The target is the BclA C-terminal domain-containing protein from Cohnella sp. CIP 111063, shown here as a sequence that may be one domain of it.

Target sequence: MALVTGASYNQDPGVGRGYFSSFEPLGTNGTVQINNSNVPVRLVITRYGGLPPFEVDIPGNSTFAVSINHIQTIGVLNIGGLIASGSVNLFIPE

The binder is a 74-residue minibinder.

Starting binder sequence: MSVREKFEEFLSKLPDDDGIYGFNINRDEDGVINAVKKKNGKSVFFTEKFESKEEADRKYKELSELAMKELFEQ

Structure prediction before any mutation:
Amino acid sequence: MALVTGASYNQDPGVGRGYFSSFEPLGTNGTVQINNSNVPVRLVITRYGGLPPFEVDIPGNSTFAVSINHIQTIGVLNIGGLIASGSVNLFIPE
Amino acid sequence: MSVREKFEEFLSKLPDDDGIYGFNINRDEDGVINAVKKKNGKSVFFTEKFESKEEADRKYKELSELAMKELFEQ
Repeated sequence: MALVTGASYNQDPGVGRGYFSSFEPLGTNGTVQINNSNVPVRLVITRYGGLPPFEVDIPGNSTFAVSINHIQTIGVLNIGGLIASGSVNLFIPE
Repeated sequence: MSVREKFEEFLSKLPDDDGIYGFNINRDEDGVINAVKKKNGKSVFFTEKFESKEEADRKYKELSELAMKELFEQ
């Protein structure tokens, strides 16, 4: 597995931002990792092929990871009441 | 059994298959590490309390790396 992209997030309450988009017709297959600080966030991964979005609420002070196929976009929404911070990383097979 | 060995046993639960697979691991102010591994609607849990938040923070980093390694090997 190799890191393709990584970003730090710092988002006011209620703010959602996108951190990855694939333009490939079948999308990107890989592992999405969130290192989340003290404020809960919602990870939203949209997928190609008419697949439903993957959504999960990630508590504060957590490492979350998911192996998922056909990634179209990766977004993070602050669902808490304070500034949310952390990192979002995408790893793909070499 | 060591904390690492208990966590490795936790990671071995739920056999691999084609479904979406993931985990979450967190730590709290009381020095407790909680983890969940979820696959195809089934969940397994891990909990361990440490003598201090500092000790839990160090172990959290180690256990997170083990969980990522296991996930990459799927």

Every structure and every change in binding described below came from a computer model's prediction; none was measured in the lab.

The first candidate carried three neighboring mutations in the binder's first strand: F to M at position 23, N to L at position 24 and R to H at position 27. It was strongly disfavored by the calculation, so the parent remained the starting design. In the parent, F23 packed against target T63 and A65, while the side chain of N24 hydrogen-bonded to target S62. M23 kept only its backbone hydrogen bond with A65, and L24 leaned on target P59 and F64 instead of bonding to S62. H27 kept the backbone bond with target N61 and also touched that residue's side chain. The loss of a polar partner for S62 may have contributed, but the three mutations cannot be separated here.

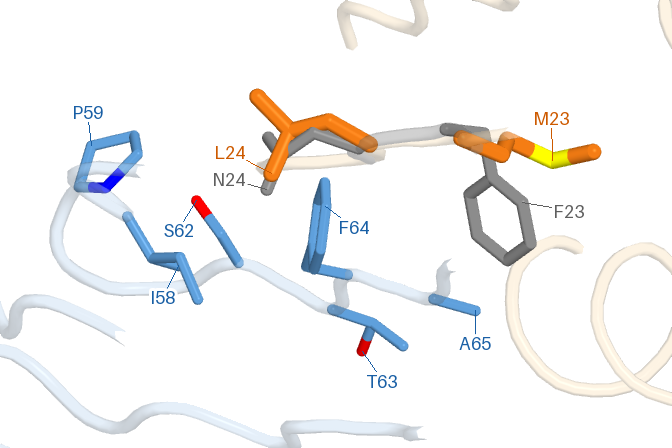
Close-up of F23M and N24L, with the old side chains in gray, the new ones in orange and target residues I58, P59, S62, T63, F64 and A65 in blue. In every panel, a dashed line is a polar contact in that particular model; the description keeps to bonds found in a majority of the models.

The next candidate combined I to M at position 25, M to F at position 68 and F to M at position 72. Computed binding went down sharply, and the parent was kept. In that parent, I25 in strand 1 packed on target T63 and paired with it through the backbone. From helix 2, M68 covered target Q33 and A65, while F72 reached M1, T31 and F91. The model could not settle on a firm placement for the new binder, so its contacts cannot be compared in detail. Three nonpolar residues had been exchanged for other nonpolar ones, which shows that greasy character alone did not secure a predicted fit.

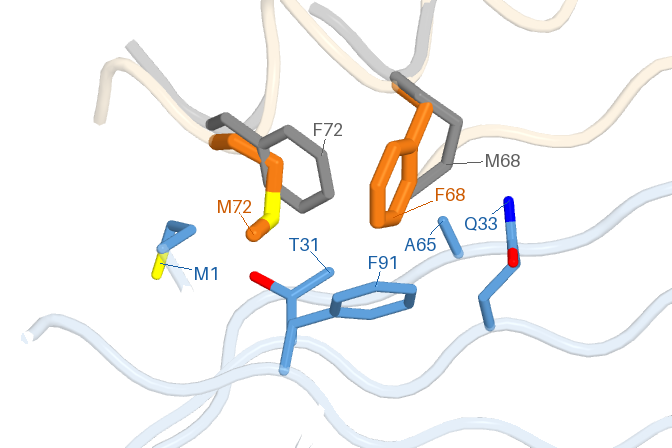
Close-up of M68F and F72M beside target residues M1, T31, Q33, A65 and F91.

F to M at position 23 was then tried alone on the same parent. It came out far behind in the prediction and was not carried forward. The parent's F23 lay in the middle of strand 1, its ring against target T63 and A65 and its backbone bonded to A65. With M23, the model again gave no dependable placement. This candidate showed that the single mutation was enough for a large predicted loss, but without a firm pose the contacts do not say why.

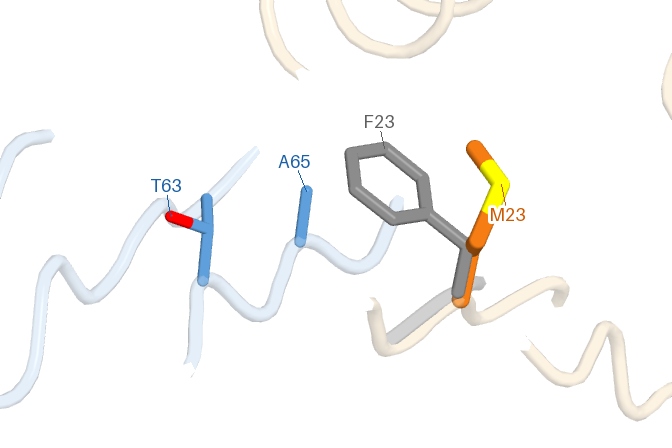
Close-up of F23M, with target residues T63 and A65.

Another triple followed: I to L at position 20, N to H at position 26 and F to W at position 72. The calculation disfavored it by a wide margin, leaving the parent unchanged. I20, in the loop before strand 1, had packed on target F54; L20 shifted to target V66 and I68. H26 still touched target S62, as N26 had. W72 stayed against target M1 and F91 but lost T31. Elsewhere, binder F23 and I25 both lost their packing on T63. One reading is that the larger W ring fitted less well at the end of helix 2, though any of the three mutations could have contributed to the predicted loss.

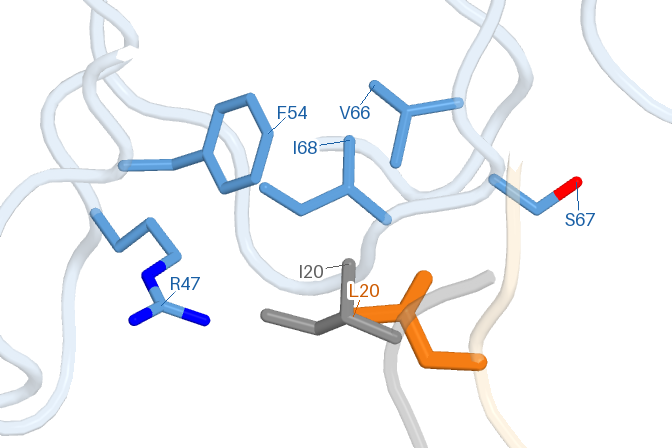
Close-up of I20L, with target residues R47, F54, V66, S67 and I68.

N to K at position 24 came next, as a single mutation. It was expected to hurt binding, a plain loss rather than a large one, and the parent stayed in place. N24 had used its side chain to hydrogen-bond to target S62. The longer K24 reached instead to the backbone of target D57 and lay across P59 and F64, while I25 no longer packed on T63. The new bond apparently did not repay the lost one; a likely reason is that a long, charged side chain suits this spot less well than a short, neutral, polar one.

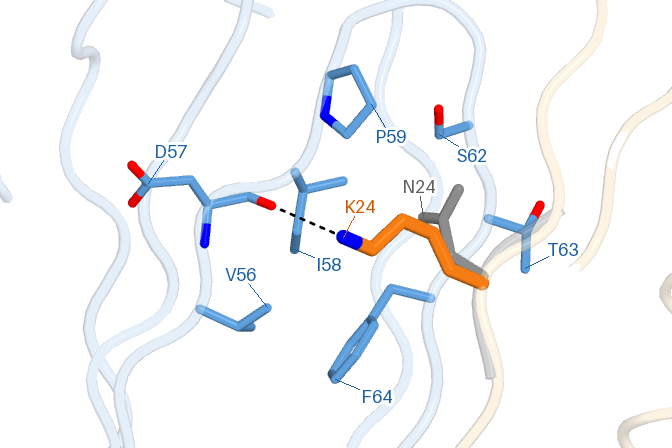
Close-up of N24K among target residues V56, D57, I58, P59, S62, T63 and F64.

Two positions along the same strand, N was changed to D at position 26. This made next to no difference to computed binding, and the parent was retained. Both N26 and D26 packed on target S62. The binder's F23 lost its contact with T63, yet the overall prediction barely moved. N and D are close in size and both polar, which probably explains why the exchange was tolerated despite the added negative charge.

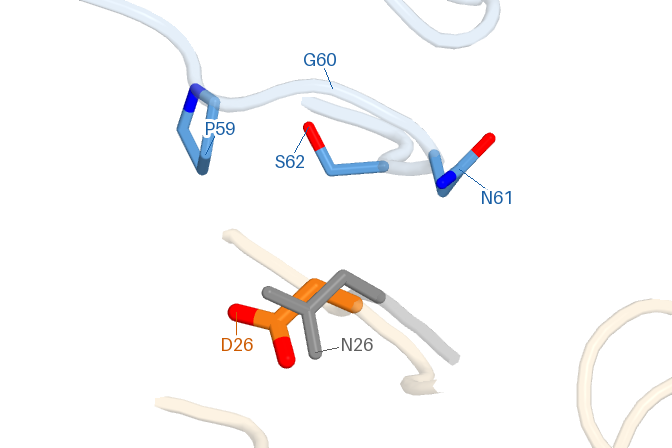
Close-up of N26D, with target residues P59, G60, N61 and S62.

On helix 2, S to N at position 64 gave a predicted loss of ordinary size, so this mutation was also set aside. S64 had rested against target T63, and N64 still did. Around it, however, F23 and I25 both lost their packing on T63. N24 gained a side-chain hydrogen bond to the backbone of T63, and M68 gained contact with target F91, but these additions did not compensate in the calculation. N is bulkier than S, so crowding around T63 is a plausible cause.

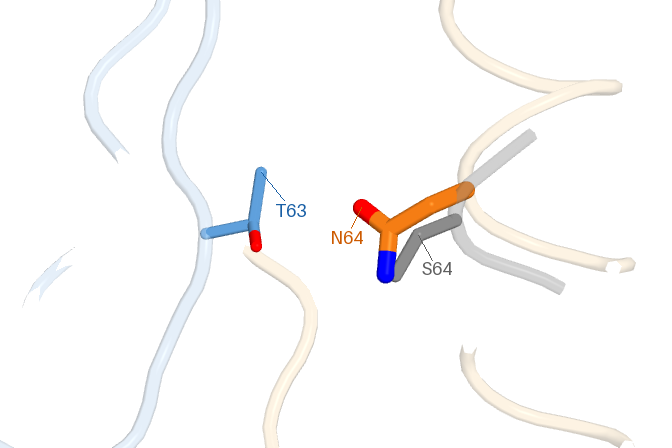
Close-up of S64N beside target residue T63.

A further candidate joined S to K at position 12, I to V at position 25 and K to F at position 38. Computed binding went up clearly, and this triple mutant became the new parent. K12, on helix 1, had no steady contact with the target, just like S12. V25 kept the backbone pairing with target T63 but not the side-chain packing. The most visible change was at position 38 in strand 2: K38 had touched nothing consistently, whereas F38 packed on target F54, F64 and V66. An aromatic side chain suits such a nonpolar patch, so F38 may account for much of the predicted gain, although this candidate did not isolate it. Nearby, Y21 gained a side-chain hydrogen bond to target S67, and N24 gained contact with F64.

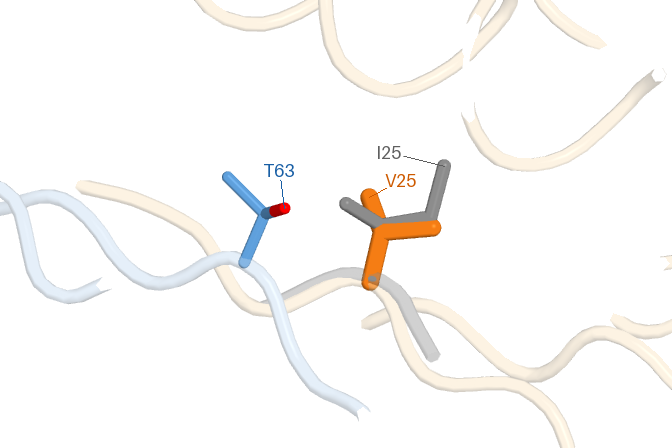
Close-up of I25V, with target residue T63.

From that new parent, E was changed to H at position 70. The prediction favored it plainly, and H70 was carried forward. Neither E70 nor H70, both on helix 2, made a steady contact with the target, and no other contact changed. The mutation removed a negative charge, but nothing at the interface shows how that would help, so the predicted gain remains unexplained.

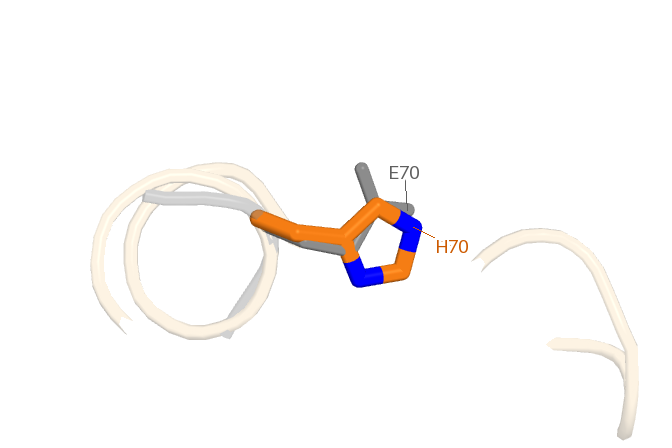
Close-up of E70H, where no target residue is close enough to be drawn.

The updated parent was next given Y to H at position 21, F to L at position 23 and Y to W at position 60. Computed binding held steady, and the parent was not replaced. H21 retained the backbone bond and packing with target S67 but lost the side-chain hydrogen bond that Y21 had made. L23 kept its backbone bond to A65 without the packing on T63 and A65. Y60, on helix 2, had hydrogen-bonded to T63 and to the backbones of S62 and T63; W60 packed on N61 and S62 instead. W is large and aromatic, so its added packing may have offset the lost polar contacts, but the combined result does not prove it.

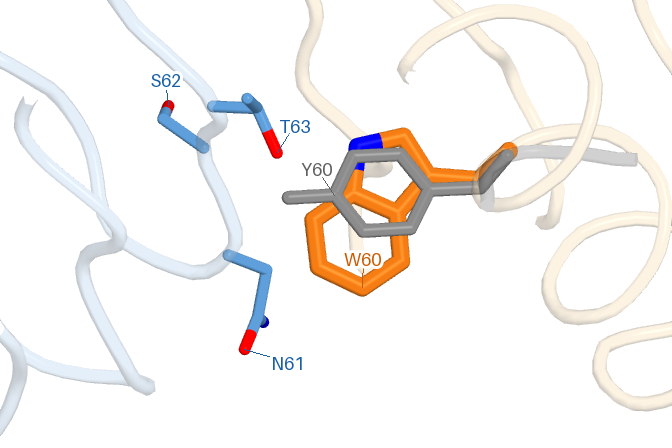
Close-up of Y60W, with target residues N61, S62 and T63.

A single mutation, F to Y at position 23, also came out level with the parent in the prediction, and F23 stayed. Y23 preserved everything F23 did directly: packing on target T63 and A65 and the backbone bond with A65. A few neighboring contacts disappeared, including the hydrogen bond from S64 to T63. Since F and Y are both aromatic and similar in size, the near-equal prediction is easy to understand.

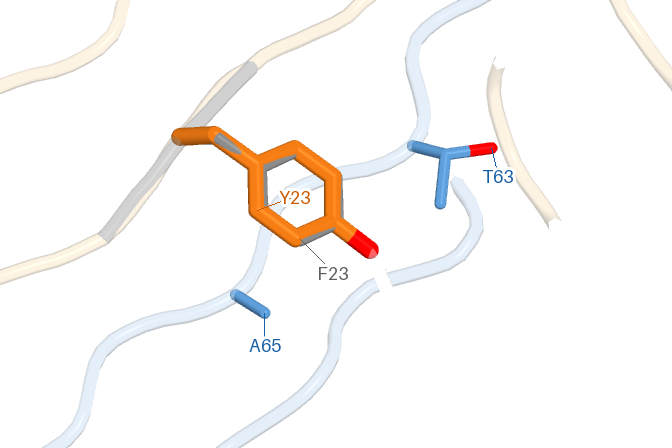
Close-up of F23Y, with target residues T63 and A65.

Attention returned to strand 2 with F to E at position 38. The predicted loss was large, and F38 was kept. F38 had packed on target F54, F64 and V66; E38 made no steady contact with the target at all. N24 also lost its touch on F64. A charged side chain has little to gain from a nonpolar patch, which probably explains the drop. As a single mutation, it showed that E could not replace F here without a heavy computed penalty.

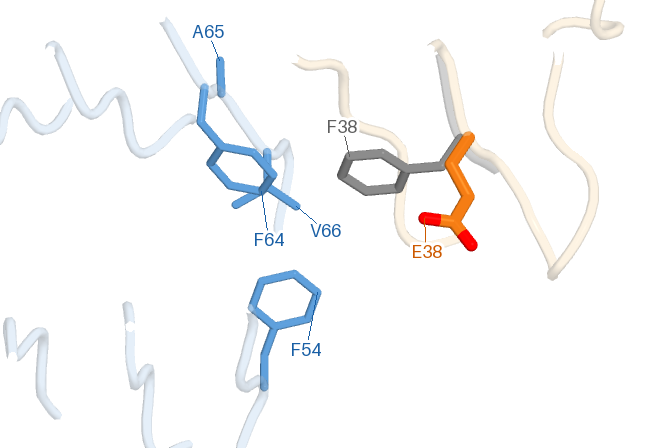
Close-up of F38E, with target residues F54, F64, A65 and V66.

The following candidate brought together I to N at position 20, V to L at position 25 and S to Q at position 64. It was heavily disfavored by the calculation, and the parent carried on. I20 had packed on target F54 and I68, but N20 made only slight contact with S67 and N69. L25 kept its backbone bond to T63, and Q64 its side-chain hydrogen bond there, while F23 lost its packing on both T63 and A65. Putting a polar side chain where a nonpolar one had met F54 and I68 is one likely source of the predicted loss; the other two mutations may share it.

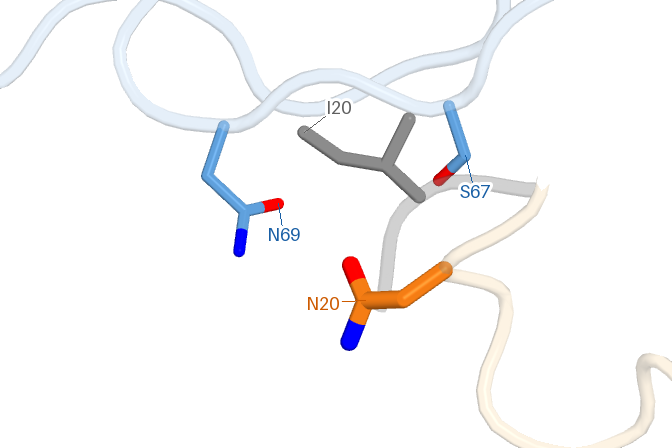
Close-up of I20N, the old binder laid onto the new pose, with target residues S67 and N69.

F to L at position 23 was also tested by itself. It changed computed binding very little, and the parent kept its F. L23 held the backbone bond with target A65 but gave up the packing on T63 and A65. Meanwhile, M68 picked up contacts with T63 and F64, and L71 with T31, whereas Y60 lost its contacts with S62. The gains on helix 2 may have balanced the loss in strand 1, since they too are nonpolar.

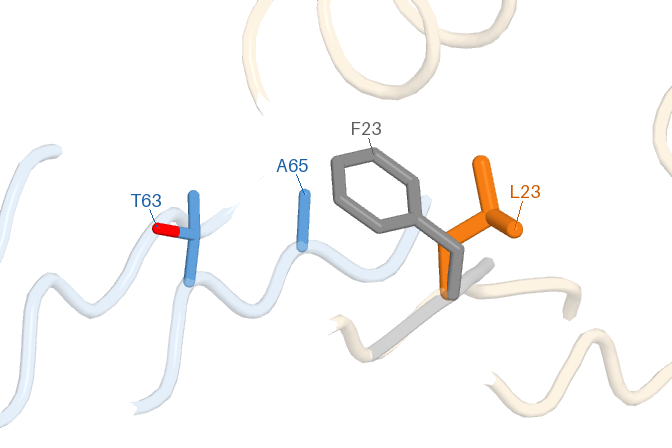
Close-up of F23L, with target residues T63 and A65.

At position 38, F to Y was likewise neutral in the prediction, and the parent was unchanged. Y38 still packed on target F64, lost F54 and V66, and gained a side-chain hydrogen bond to the backbone of A65. Y keeps the aromatic ring and adds a polar group, so the new bond plausibly paid for the reduced packing.

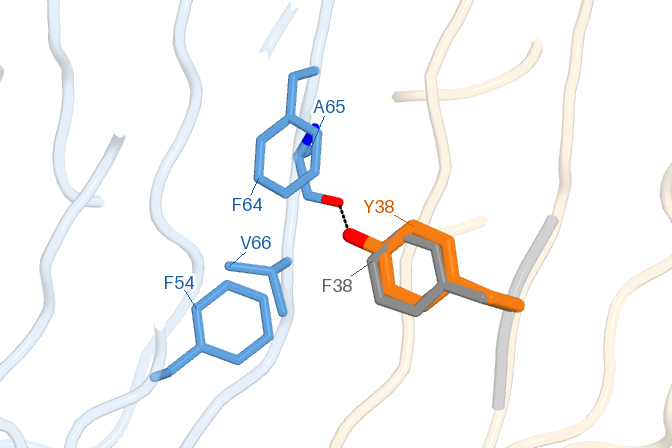
Close-up of F38Y, with target residues F54, F64, A65 and V66.

N to D at position 40 was then made in the loop after strand 2. It came out clearly ahead in the prediction and became the new parent. Neither N40 nor D40 had a steady contact with the target, and no interface contact changed. The mutation added a negative charge, but the contacts offer no explanation for the predicted gain.

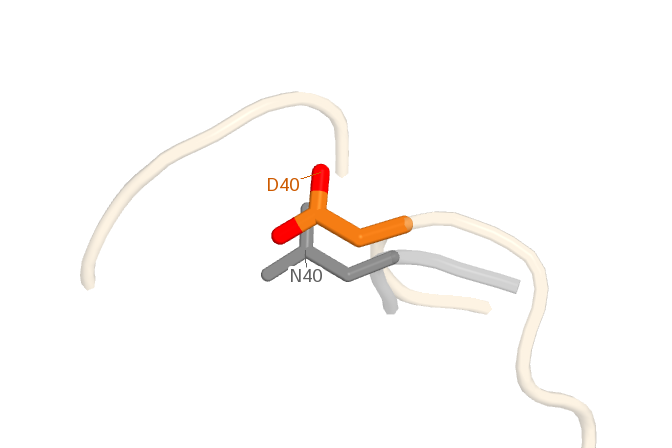
Close-up of N40D, where no target residue is close enough to be drawn.

That candidate was the overall best. It combined S12K, I25V, K38F, E70H and N40D, and its predicted binding was far better than that of the starting design.

Final binder sequence: MSVREKFEEFLKKLPDDDGIYGFNVNRDEDGVINAVKFKDGKSVFFTEKFESKEEADRKYKELSELAMKHLFEQ

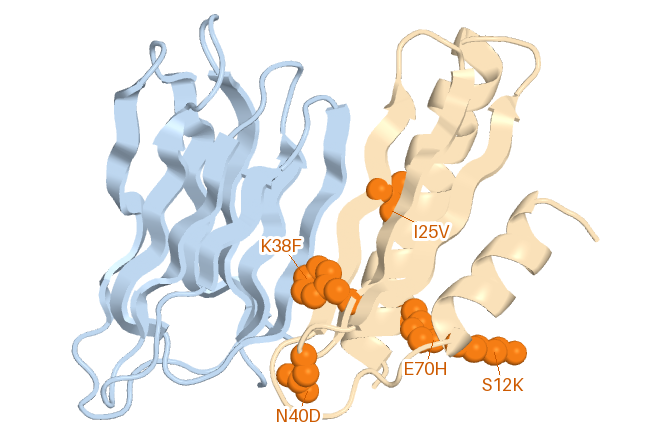
The whole final complex, with the target in pale blue, the binder in pale orange and the side chains that differ from the start as orange spheres.

Taken together, the predictions favor a binder that lays a strand along target residues N61 to S67, with the backbones of Y21, F23, V25 and R27 pairing with S67, A65, T63 and N61. Between them, position 24 is best served by a short polar side chain such as N, which can bond to S62; K was predicted to be worse, and L did badly in a combination. Position 26 also faces S62 and accepted either N or D. Position 23 tolerated F, Y or L but not M, so neither an aromatic ring nor nonpolar character alone explains its preference.

The clearest side-chain lesson is at position 38, where the target's F54, F64 and V66 favor an aromatic residue, F or Y, and a charged E is best avoided. Position 20 probably wants a nonpolar side chain near F54 and I68, though both alternatives there were tried only in combinations. On helix 2, a small S at position 64 looks safest beside T63, and Y60 can bond there too, although W was tolerated in a neutral combination. M68 and F72 cover Q33, A65, M1, T31 and F91; replacements there accompanied large predicted losses, but never alone. Finally, H70 and D40 were each predicted to help without touching the target, a reminder that contacts alone do not account for every computed gain.